The target is glycerol dehydratase from Bacillales, possibly a single domain of it: MNKSSIYITILYNSALPPNQIQEVCAGLEEEGVPFLLQKWDKAGSFIELGKEAASRSPLEVGIGIDQNEDLCVHHDKLKQEEPYLQDKLQNGRTLGKNAARLIKGLPLSL

The starting design is a helical minibinder of 91 residues: SNLDEMRETLESGEELLKKLKEEGAPPEKIETVRKGIEVARQRYEVVKKVSEAGGSVHEAILQAFKELVSEDFLAFQVALHKYRKELAAQQ

Predicted structure:
């Protein structure tokens, strides 16, 4: 297996404070799931960003974070609008951890 | 360990499946959970074999996700998470 093909994309609105984005990344790092962090300069909801992030991700799962500090974990081919997980950016570390655990098939943190 | 937590997922999944059948949940929900458990079991067995051979559990887990991902598996995990939250709230 090519290691460059095992990661998820995080798309975040470029207006957001970098230290809060780093907390989402820390959650993923705690669980050992690689990620690619990318800015999003356009308008878009966290749901739209989550689906776009998933479409860019080899694992077909992505994280979207919009200018209102809403974020989600979404899937490239999920037909419903509701993402798998969603939260406020203030809880970003827990969301990042649970995104990784969702991928790994482990119990999500309560 | 991650293997222990994967086994925990299987055990909790079987509990949820039993509860859904006893409550007469919609057949579609029961089938999603059943299929999710089967994928979870396949992933567990693959990772367990790698661990027994002295390989990296972490890398095996990520490889298993890439090879075995399904909407049923992810939906099952979300359903299981909600179930565990409900149980915790009943204390």
């Amino acid at each position: 297996m090519n290691k460059s093909s095992i990661y998820i994309t995080i798309l975040y609105n470029s207006a957001l404070p970098p230290n809060q984005i780093q907390e989402v990344c820390a959650g993923l790092e705690e669980e050992g799931v690689p990620f690619l962090l990318q800015k999003w300069d356009k308008a878009g909801s966290f749901i739209e960003l989550g689906k776009e992030a998933a479409s860019r991700s080899p694992l077909e799962v992505g994280i979207g974070i919009d200018q209102n500090e809403d974020l989600c974990v979404h899937h490239d081919k999920l037909k419903q609008e509701e993402p798998y997980l969603q939260d406020k950016l203030q809880n970003g570390r827990t969301l990042g951890k649970n995104a990784a655990r969702l991928i790994k098939g482990l119990p999500l943190s309560l | 360990s991650n293997l222990d937590e994967m086994r925990e997922t299987l055990e909790s999944g079987e509990e949820l499946l039993k509860k859904l059948k006893e409550e007469g949940a919609p057949p579609e929900k029961i089938e999603t959970v059943r299929k999710g458990i089967e994928v979870a079991r396949q992933r567990y067995e693959v990772v367990k074999k790698v661990s027994e051979a002295g390989g990296s559990v972490h890398e095996a887990i990520l490889q298993a996700f890439k090879e075995l991902v399904s909407e049923d598996f992810l939906a099952f995990q979300v359903a299981l998470h909600k179930y565990r939250k409900e149980l915790a709230a009943q204390q």

The site centres on the target's helical residues R101 to K104 and the loop that follows, G105 to L110. Binder helix 1 meets this loop, and helix 2 hydrogen-bonds to the backbone just before it. Helix 3 covers the target's hydrophobic I6, L59, V61 and I103, while helix 4 runs across target H75, Y84 and L102 to L110.

All structures and effects described here are computed, so each comparison rests on a prediction and not on an experiment. Each variant carries mutations in the binder and is compared with the reference, the best design up to that point.

## Variant 1: positions 71 and 74

Predicted binding to the target, given E to F at position 71 and L to E at position 74, drops sharply. F71 adds target H75 and K77 to the existing contact with L78. However, where L74 lies against target H75, Y84 and L102, E74 keeps only Y84, and binder R43 also loses its hydrogen bonds to the target. A charge in a largely nonpolar niche is a likely cause, although the two mutations cannot be separated.

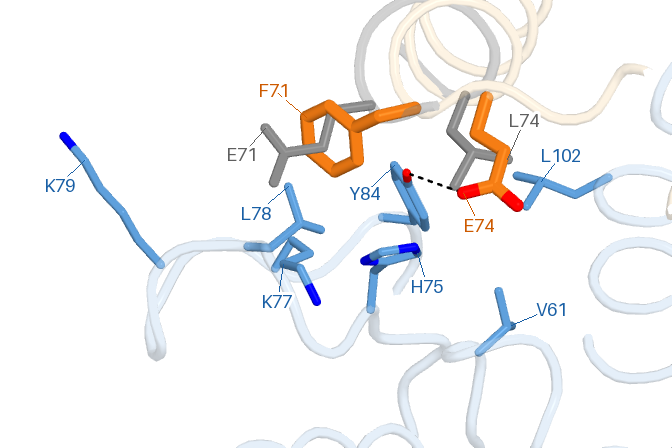
E to F at position 71 and L to E at position 74, with old side chains gray, new ones orange, and target residues including H75, L78, Y84 and L102 blue. Here and below, any dashes link polar atoms that lie close in one sampled model; the discussion ignores those that don't recur across predictions.

## Variant 2: positions 42 and 77

Computed affinity following Q to K at position 42 and Q to M at position 77 turns out much higher. Position 42 has no lasting contact with the target in either form. M77 still rests on target L102 and G105, and trades glutamine's hydrogen bond to the L106 backbone for packing against that residue. Methionine plausibly suits these leucines better than an amide does, though K42 may contribute indirectly. The gain comes despite the loss of binder R43's hydrogen bonds, and both mutations enter the reference.

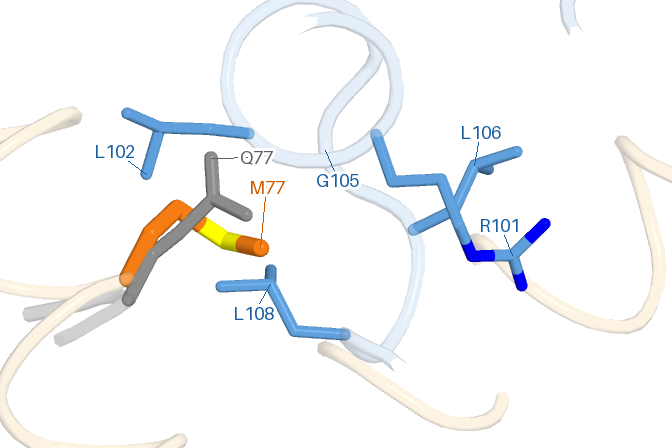
Q to M at position 77, beside target L102, G105 and L106.

## Variant 3: position 71

The variant with E to P at position 71 is predicted to bind about as strongly as the reference. E71, at the start of helix 4, only grazes target K77, L78 and Y84. Proline sits against target H75 and K77, and its backbone hydrogen-bonds to Y84, while binder E5 loses contact with target L106. The exchange brings no clear benefit and is not kept.

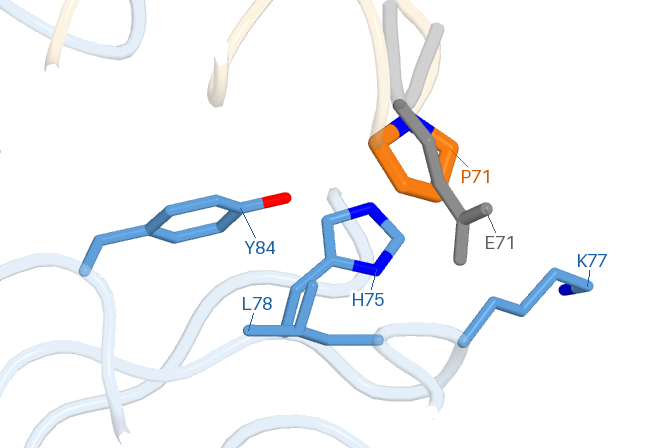
E to P at position 71, beside target H75, K77, L78 and Y84.

## Variant 4: positions 39 and 71

Modelled binding, given V to T at position 39 and E to P at position 71, stays about level. Neither residue at position 39 engages the target steadily. P71 again meets target H75 and bonds to Y84. Binder R43 regains a hydrogen bond to the target's K104 backbone, but E5 and K66 slip away from target L106 and L59, respectively. The reference is unchanged.

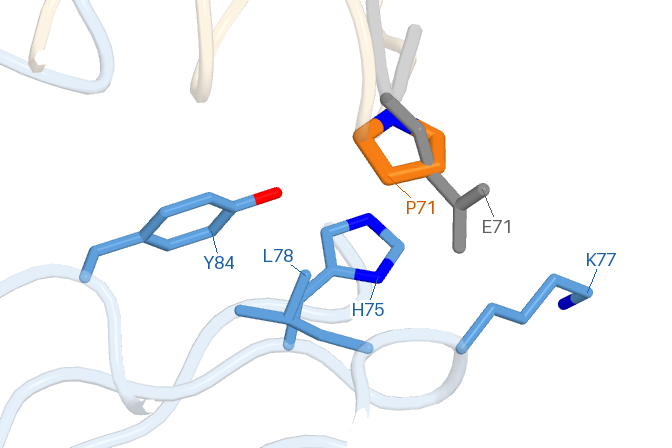
E to P at position 71, with target H75, K77, L78 and Y84 around it.

## Variant 5: position 9

Predicted affinity following T to R at position 9 turns out much lower. Arginine preserves threonine's hydrogen bond to the backbone of target G105 and adds packing against G105 and P107, although binder E5 loses target L106. These contacts do not explain so large a loss. A long, charged side chain may simply fit poorly against the loop, and T9 stays.

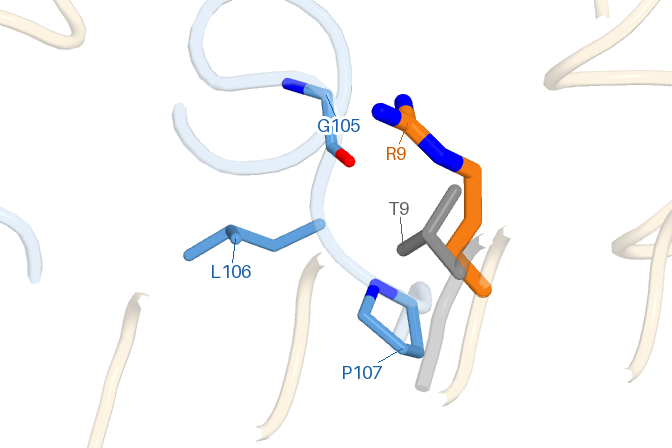
T to R at position 9, beside target G105, L106 and P107.

## Variant 6: positions 58 and 74

With H to R at position 58 and L to H at position 74, the variant is expected to bind far less strongly than the reference. R58 keeps the hydrogen bond to the target's G32 backbone but stops packing there, and brings a positive charge near target K3. H74 hydrogen-bonds to target Y84 but gives up leucine's contact with L102. Charge repulsion and lost nonpolar packing could each contribute, and neither mutation is kept.

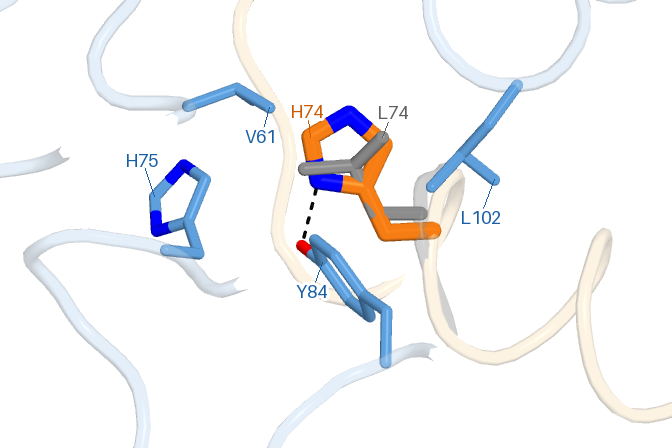
L to H at position 74, among target V61, H75, Y84 and L102.

## Variant 7: position 43

Computed binding, given R to M at position 43, rises. In the reference, R43 only brushes target I103, and methionine lies just as lightly against I103 and K104. Elsewhere, binder M6 gains contact with target L106, while F65 and K66 lose target L59. The benefit may come from removing a charge that has no steady partner at the interface. M43 joins the reference.

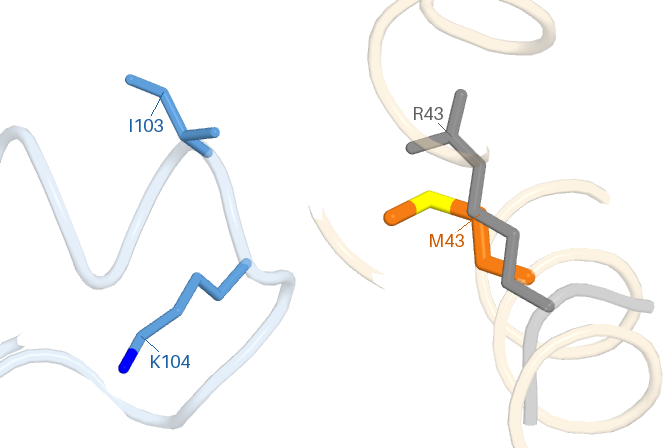
R to M at position 43, near target I103 and K104.

## Variant 8: position 6

Modelled affinity following M to N at position 6 turns out lower. Methionine's packing against target L106 gives way to hydrogen bonds with the backbone of target K104 and G105. An amide must shed water to make such bonds, and here they may not repay that cost. M6 is retained.

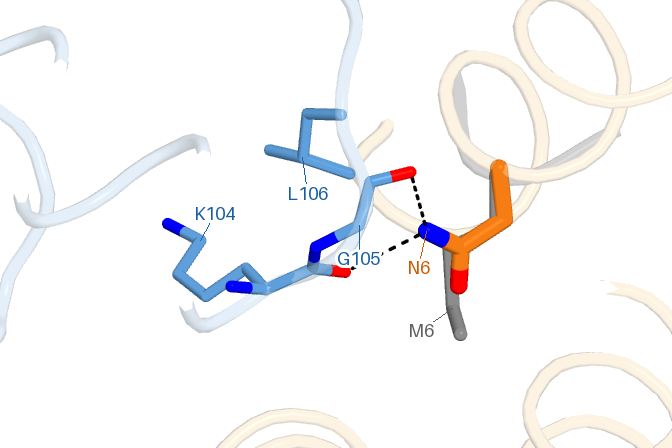
M to N at position 6, beside target K104, G105 and L106.

## Variant 9: positions 61 and 71

The variant with I to Y at position 61 and E to V at position 71 is predicted to bind less strongly than the reference. Y61 keeps target K104 and reaches L106, which binder E5 and M6 no longer touch, suggesting that the ring crowds its neighbours. V71 gains target H75 and a backbone hydrogen bond to Y84, but forfeits the packing and hydrogen bond that E71 now makes with target K79. Either mutation could be responsible, and both are set aside.

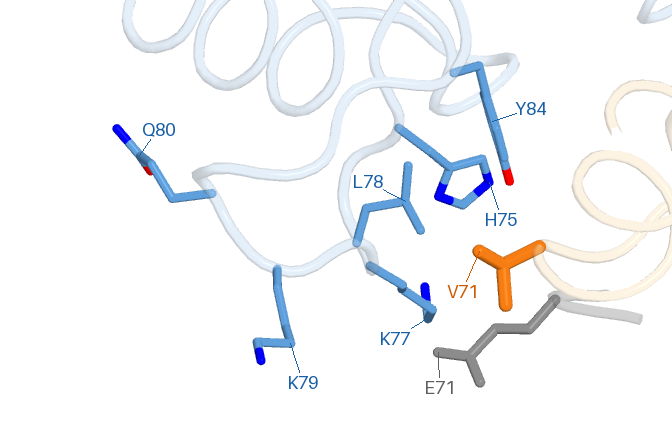
E to V at position 71, near target H75, L78, K79 and Y84.

## Variant 10: positions 71 and 84

Expected binding, given E to D at position 71 and R to V at position 84, drops. The shorter D71 hydrogen-bonds to target Y84 instead of K79. Binder R84 lies against target P107 and bonds to the L108 backbone, whereas valine only skims L110. Losing arginine's reach and hydrogen bond is a reasonable explanation, but it is not tested alone. The reference stands.

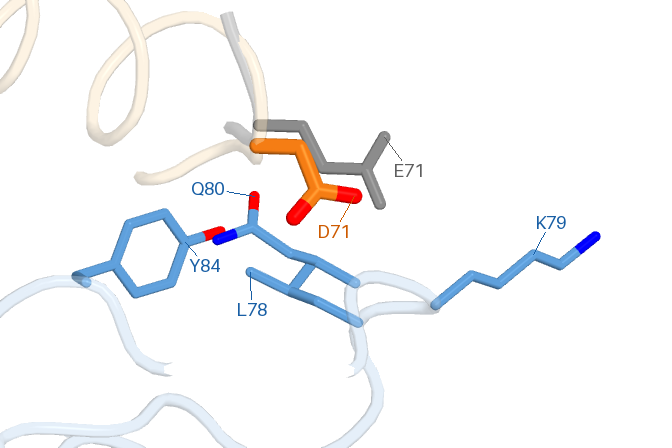
E to D at position 71, near target L78, K79, Q80 and Y84.

## Variant 11: positions 62 and 65

Computed affinity following L to Y at position 62 and F to L at position 65 turns out far lower. Y62 keeps target I6, adds P34 and hydrogen-bonds to the G32 backbone, as binder H58 loses its own bond there. L65 keeps target I103 but contacts K104 in place of V61. Shifting bulk along helix 3 probably spoils its fit to this hydrophobic surface, and the pair is discarded.

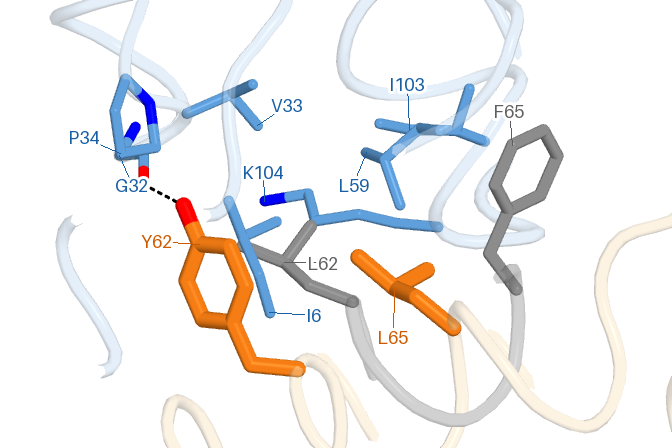
L to Y at position 62 and F to L at position 65, near target I6, G32, P34, I103 and K104.

## Variant 12: positions 6 and 81

With M to F at position 6 and H to L at position 81, the variant is modelled as binding much less strongly than the reference. F6 spreads from target L106 onto K104 and G105, while binder E5 loses L106. L81 holds target L108 but lacks histidine's contact with L110. A salt bridge between binder E59 and target K3 also disappears. No single change can be blamed, and neither mutation is carried forward.

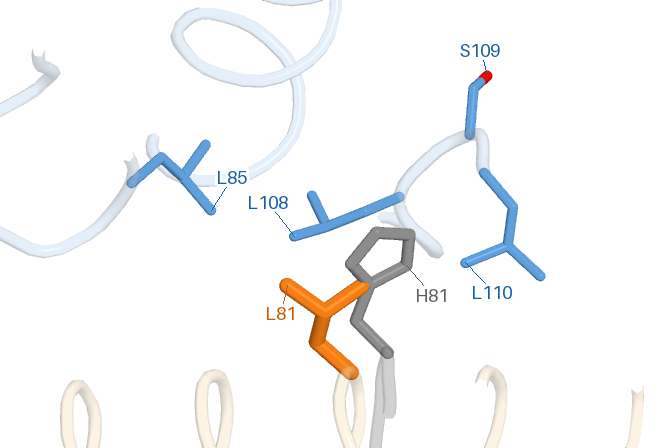
H to L at position 81, beside target L108, S109 and L110.

## Variant 13: position 62

Predicted binding, given L to V at position 62, drops. Valine still touches target I6 and adds L59, so its contacts offer no obvious reason. Leucine's greater length, or its stronger preference for a helix, may matter. L62 stays.

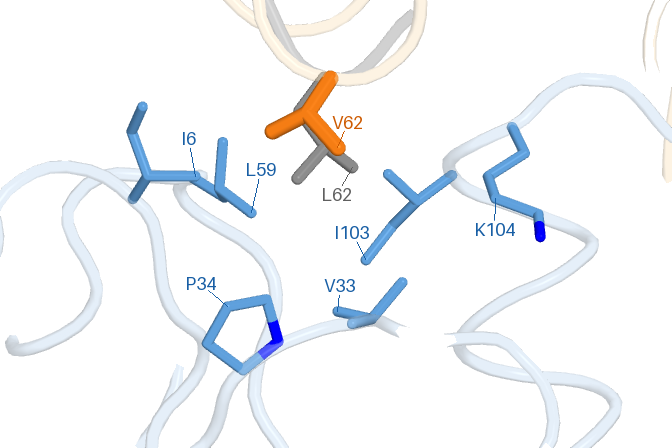
L to V at position 62, near target I6, P34, L59 and I103.

## Variant 14: positions 69 and 71

Modelled affinity following V to G at position 69 and E to P at position 71 turns out higher. The loop residue V69 touches target H75, and glycine gives this up. P71 trades glutamate's contacts with target L78 and K79 for H75, K77 and a backbone hydrogen bond to Y84. Binder F65 and K66 also regain target L59. Since proline makes little difference in variants 3 and 4, glycine may give it room to settle, though G69 is not tested alone and the reference has since acquired M43. Both mutations are kept.

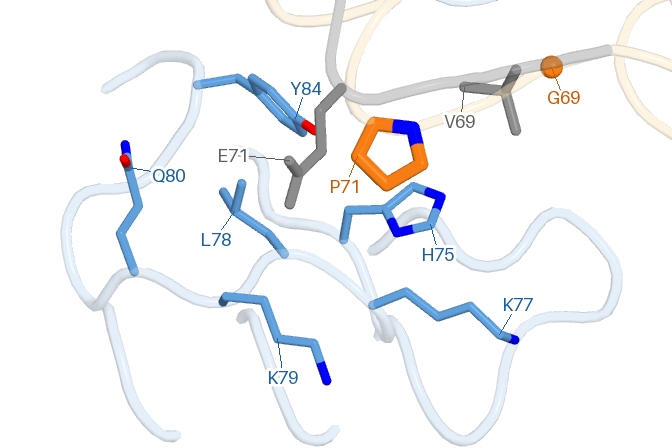
V to G at position 69 and E to P at position 71, near target H75, K77, L78, K79 and Y84.

## Variant 15: positions 6 and 62

The variant with M to T at position 6 and L to S at position 62 is expected to bind far less strongly than the reference. Position 6 makes only glancing contact before and after. The small, polar S62 all but loses leucine's contact with target I6, and binder H58 and F65 lose packing against target G32 and V61, respectively. A loosened helix 3 is the likelier cause, though T6 may share in it. Neither is kept.

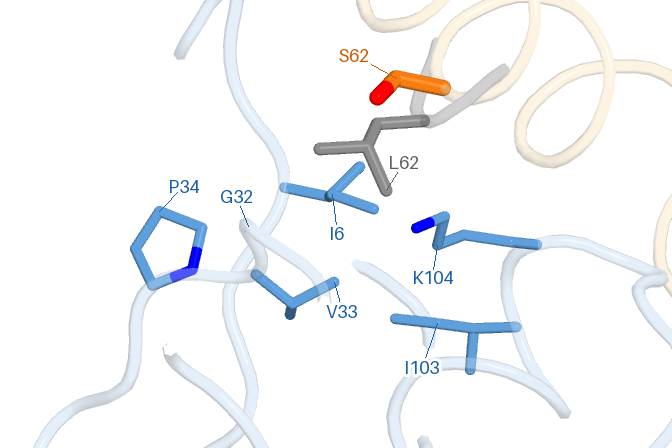
L to S at position 62, near target I6, G32, P34 and I103.

## Variant 16: positions 61 and 81

Computed binding, given I to V at position 61 and H to N at position 81, stays roughly level. Valine still reaches target K104, which binder L62 now touches too. N81 keeps target L108 but loses L110, so that contact appears dispensable, unless the mutations offset each other. The reference remains as it is.

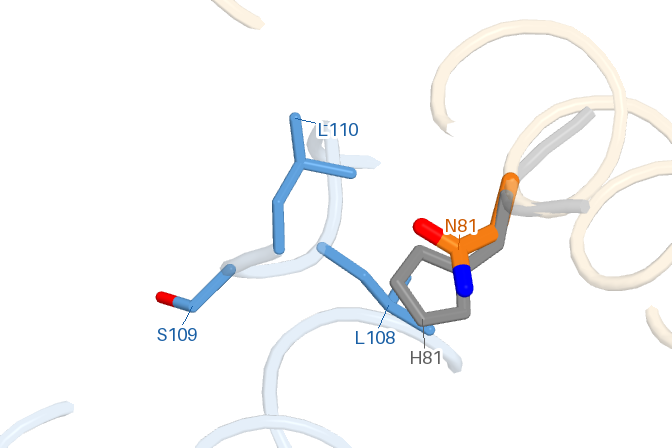
H to N at position 81, beside target L108, S109 and L110.

## Variant 17: position 5

Predicted affinity following E to F at position 5 turns out essentially unchanged. Phenylalanine gives up the salt bridge to target R101, keeps L106 and adds P107. The extra nonpolar packing may balance the lost charge pair. E5 is retained.

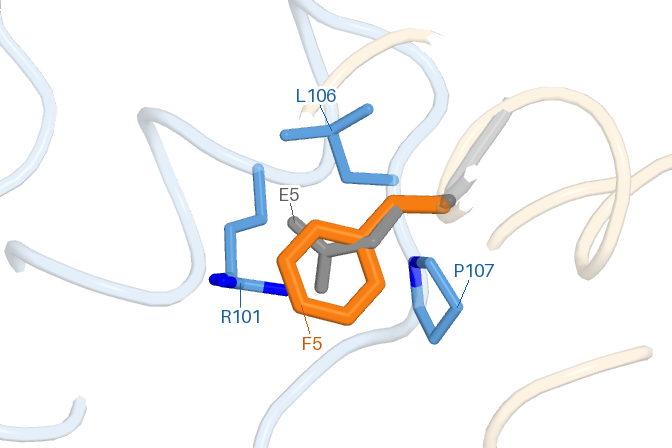
E to F at position 5, beside target R101, L106 and P107.

## Variant 18: positions 74 and 88

With L to A at position 74 and A to F at position 88, the variant is predicted to bind less strongly than the reference. A74 keeps target Y84 and L102 but no longer reaches H75, and binder M77 loses target L102. F88 packs against target L110, which alanine hardly reaches. This gain at the edge apparently fails to make up for thinner packing at the centre, and the pair is not kept.

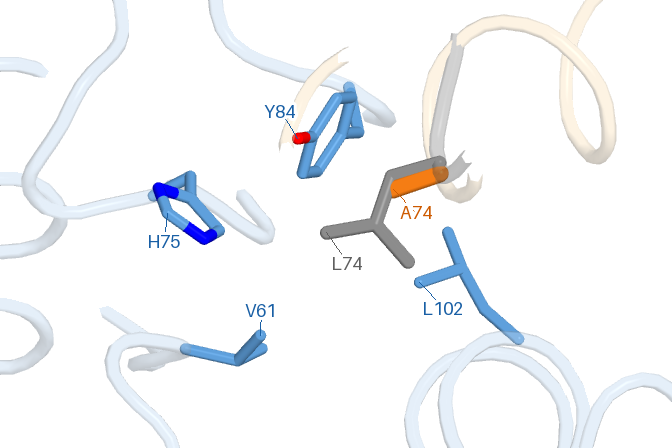
L to A at position 74, among target V61, H75, Y84 and L102.

## The final design

The best design overall is variant 14: SNLDEMRETLESGEELLKKLKEEGAPPEKIETVRKGIEVARKMYEVVKKVSEAGGSVHEAILQAFKELGSPDFLAFMVALHKYRKELAAQQ

It differs from the start by K42, M43, G69, P71 and M77. Its predicted binding is far stronger, and its interface is modelled with confidence.

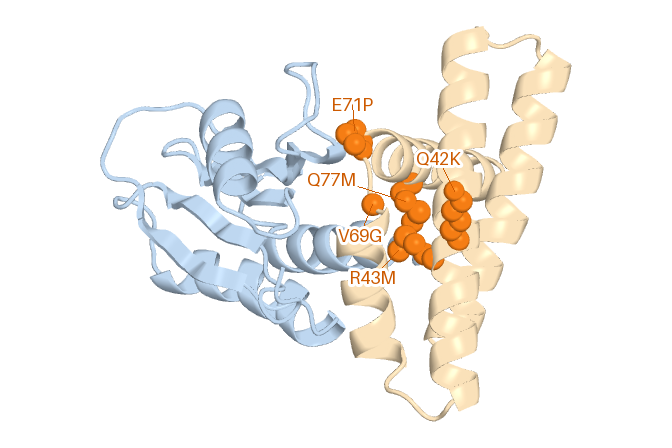
The final complex, with the target pale blue, the binder pale orange and the side chains that differ from the start as orange spheres.

The predictions favor a closely fitted hydrophobic centre. On helix 3, this means leucine at position 62 against target I6, and phenylalanine at 65 over target L59, V61 and I103. On helix 4, it means leucine at 74 among target H75, Y84 and L102, and methionine at 77 against target L102, G105 and L106. Of these, only position 62 is tested alone.

Around that centre, they favor methionine at positions 6 and 43, and glycine at 69 together with proline at 71. Binder T9, H58 and R84 supply hydrogen bonds to the target's backbone, and every variant that replaces one fares worse. Position 5 accepts glutamate or phenylalanine, and valine at 61 is tolerated together with asparagine at 81.

The predictions disfavor arginine at position 9, asparagine at 6 and a shorter side chain at 62. Paired mutations also caution against small or polar residues at 74, arginine at 58 near target K3, and aromatic rings at 6, 61 or 62. Against this target, an extra contact or hydrogen bond appears to count for less than a side chain whose size and polarity match its surroundings.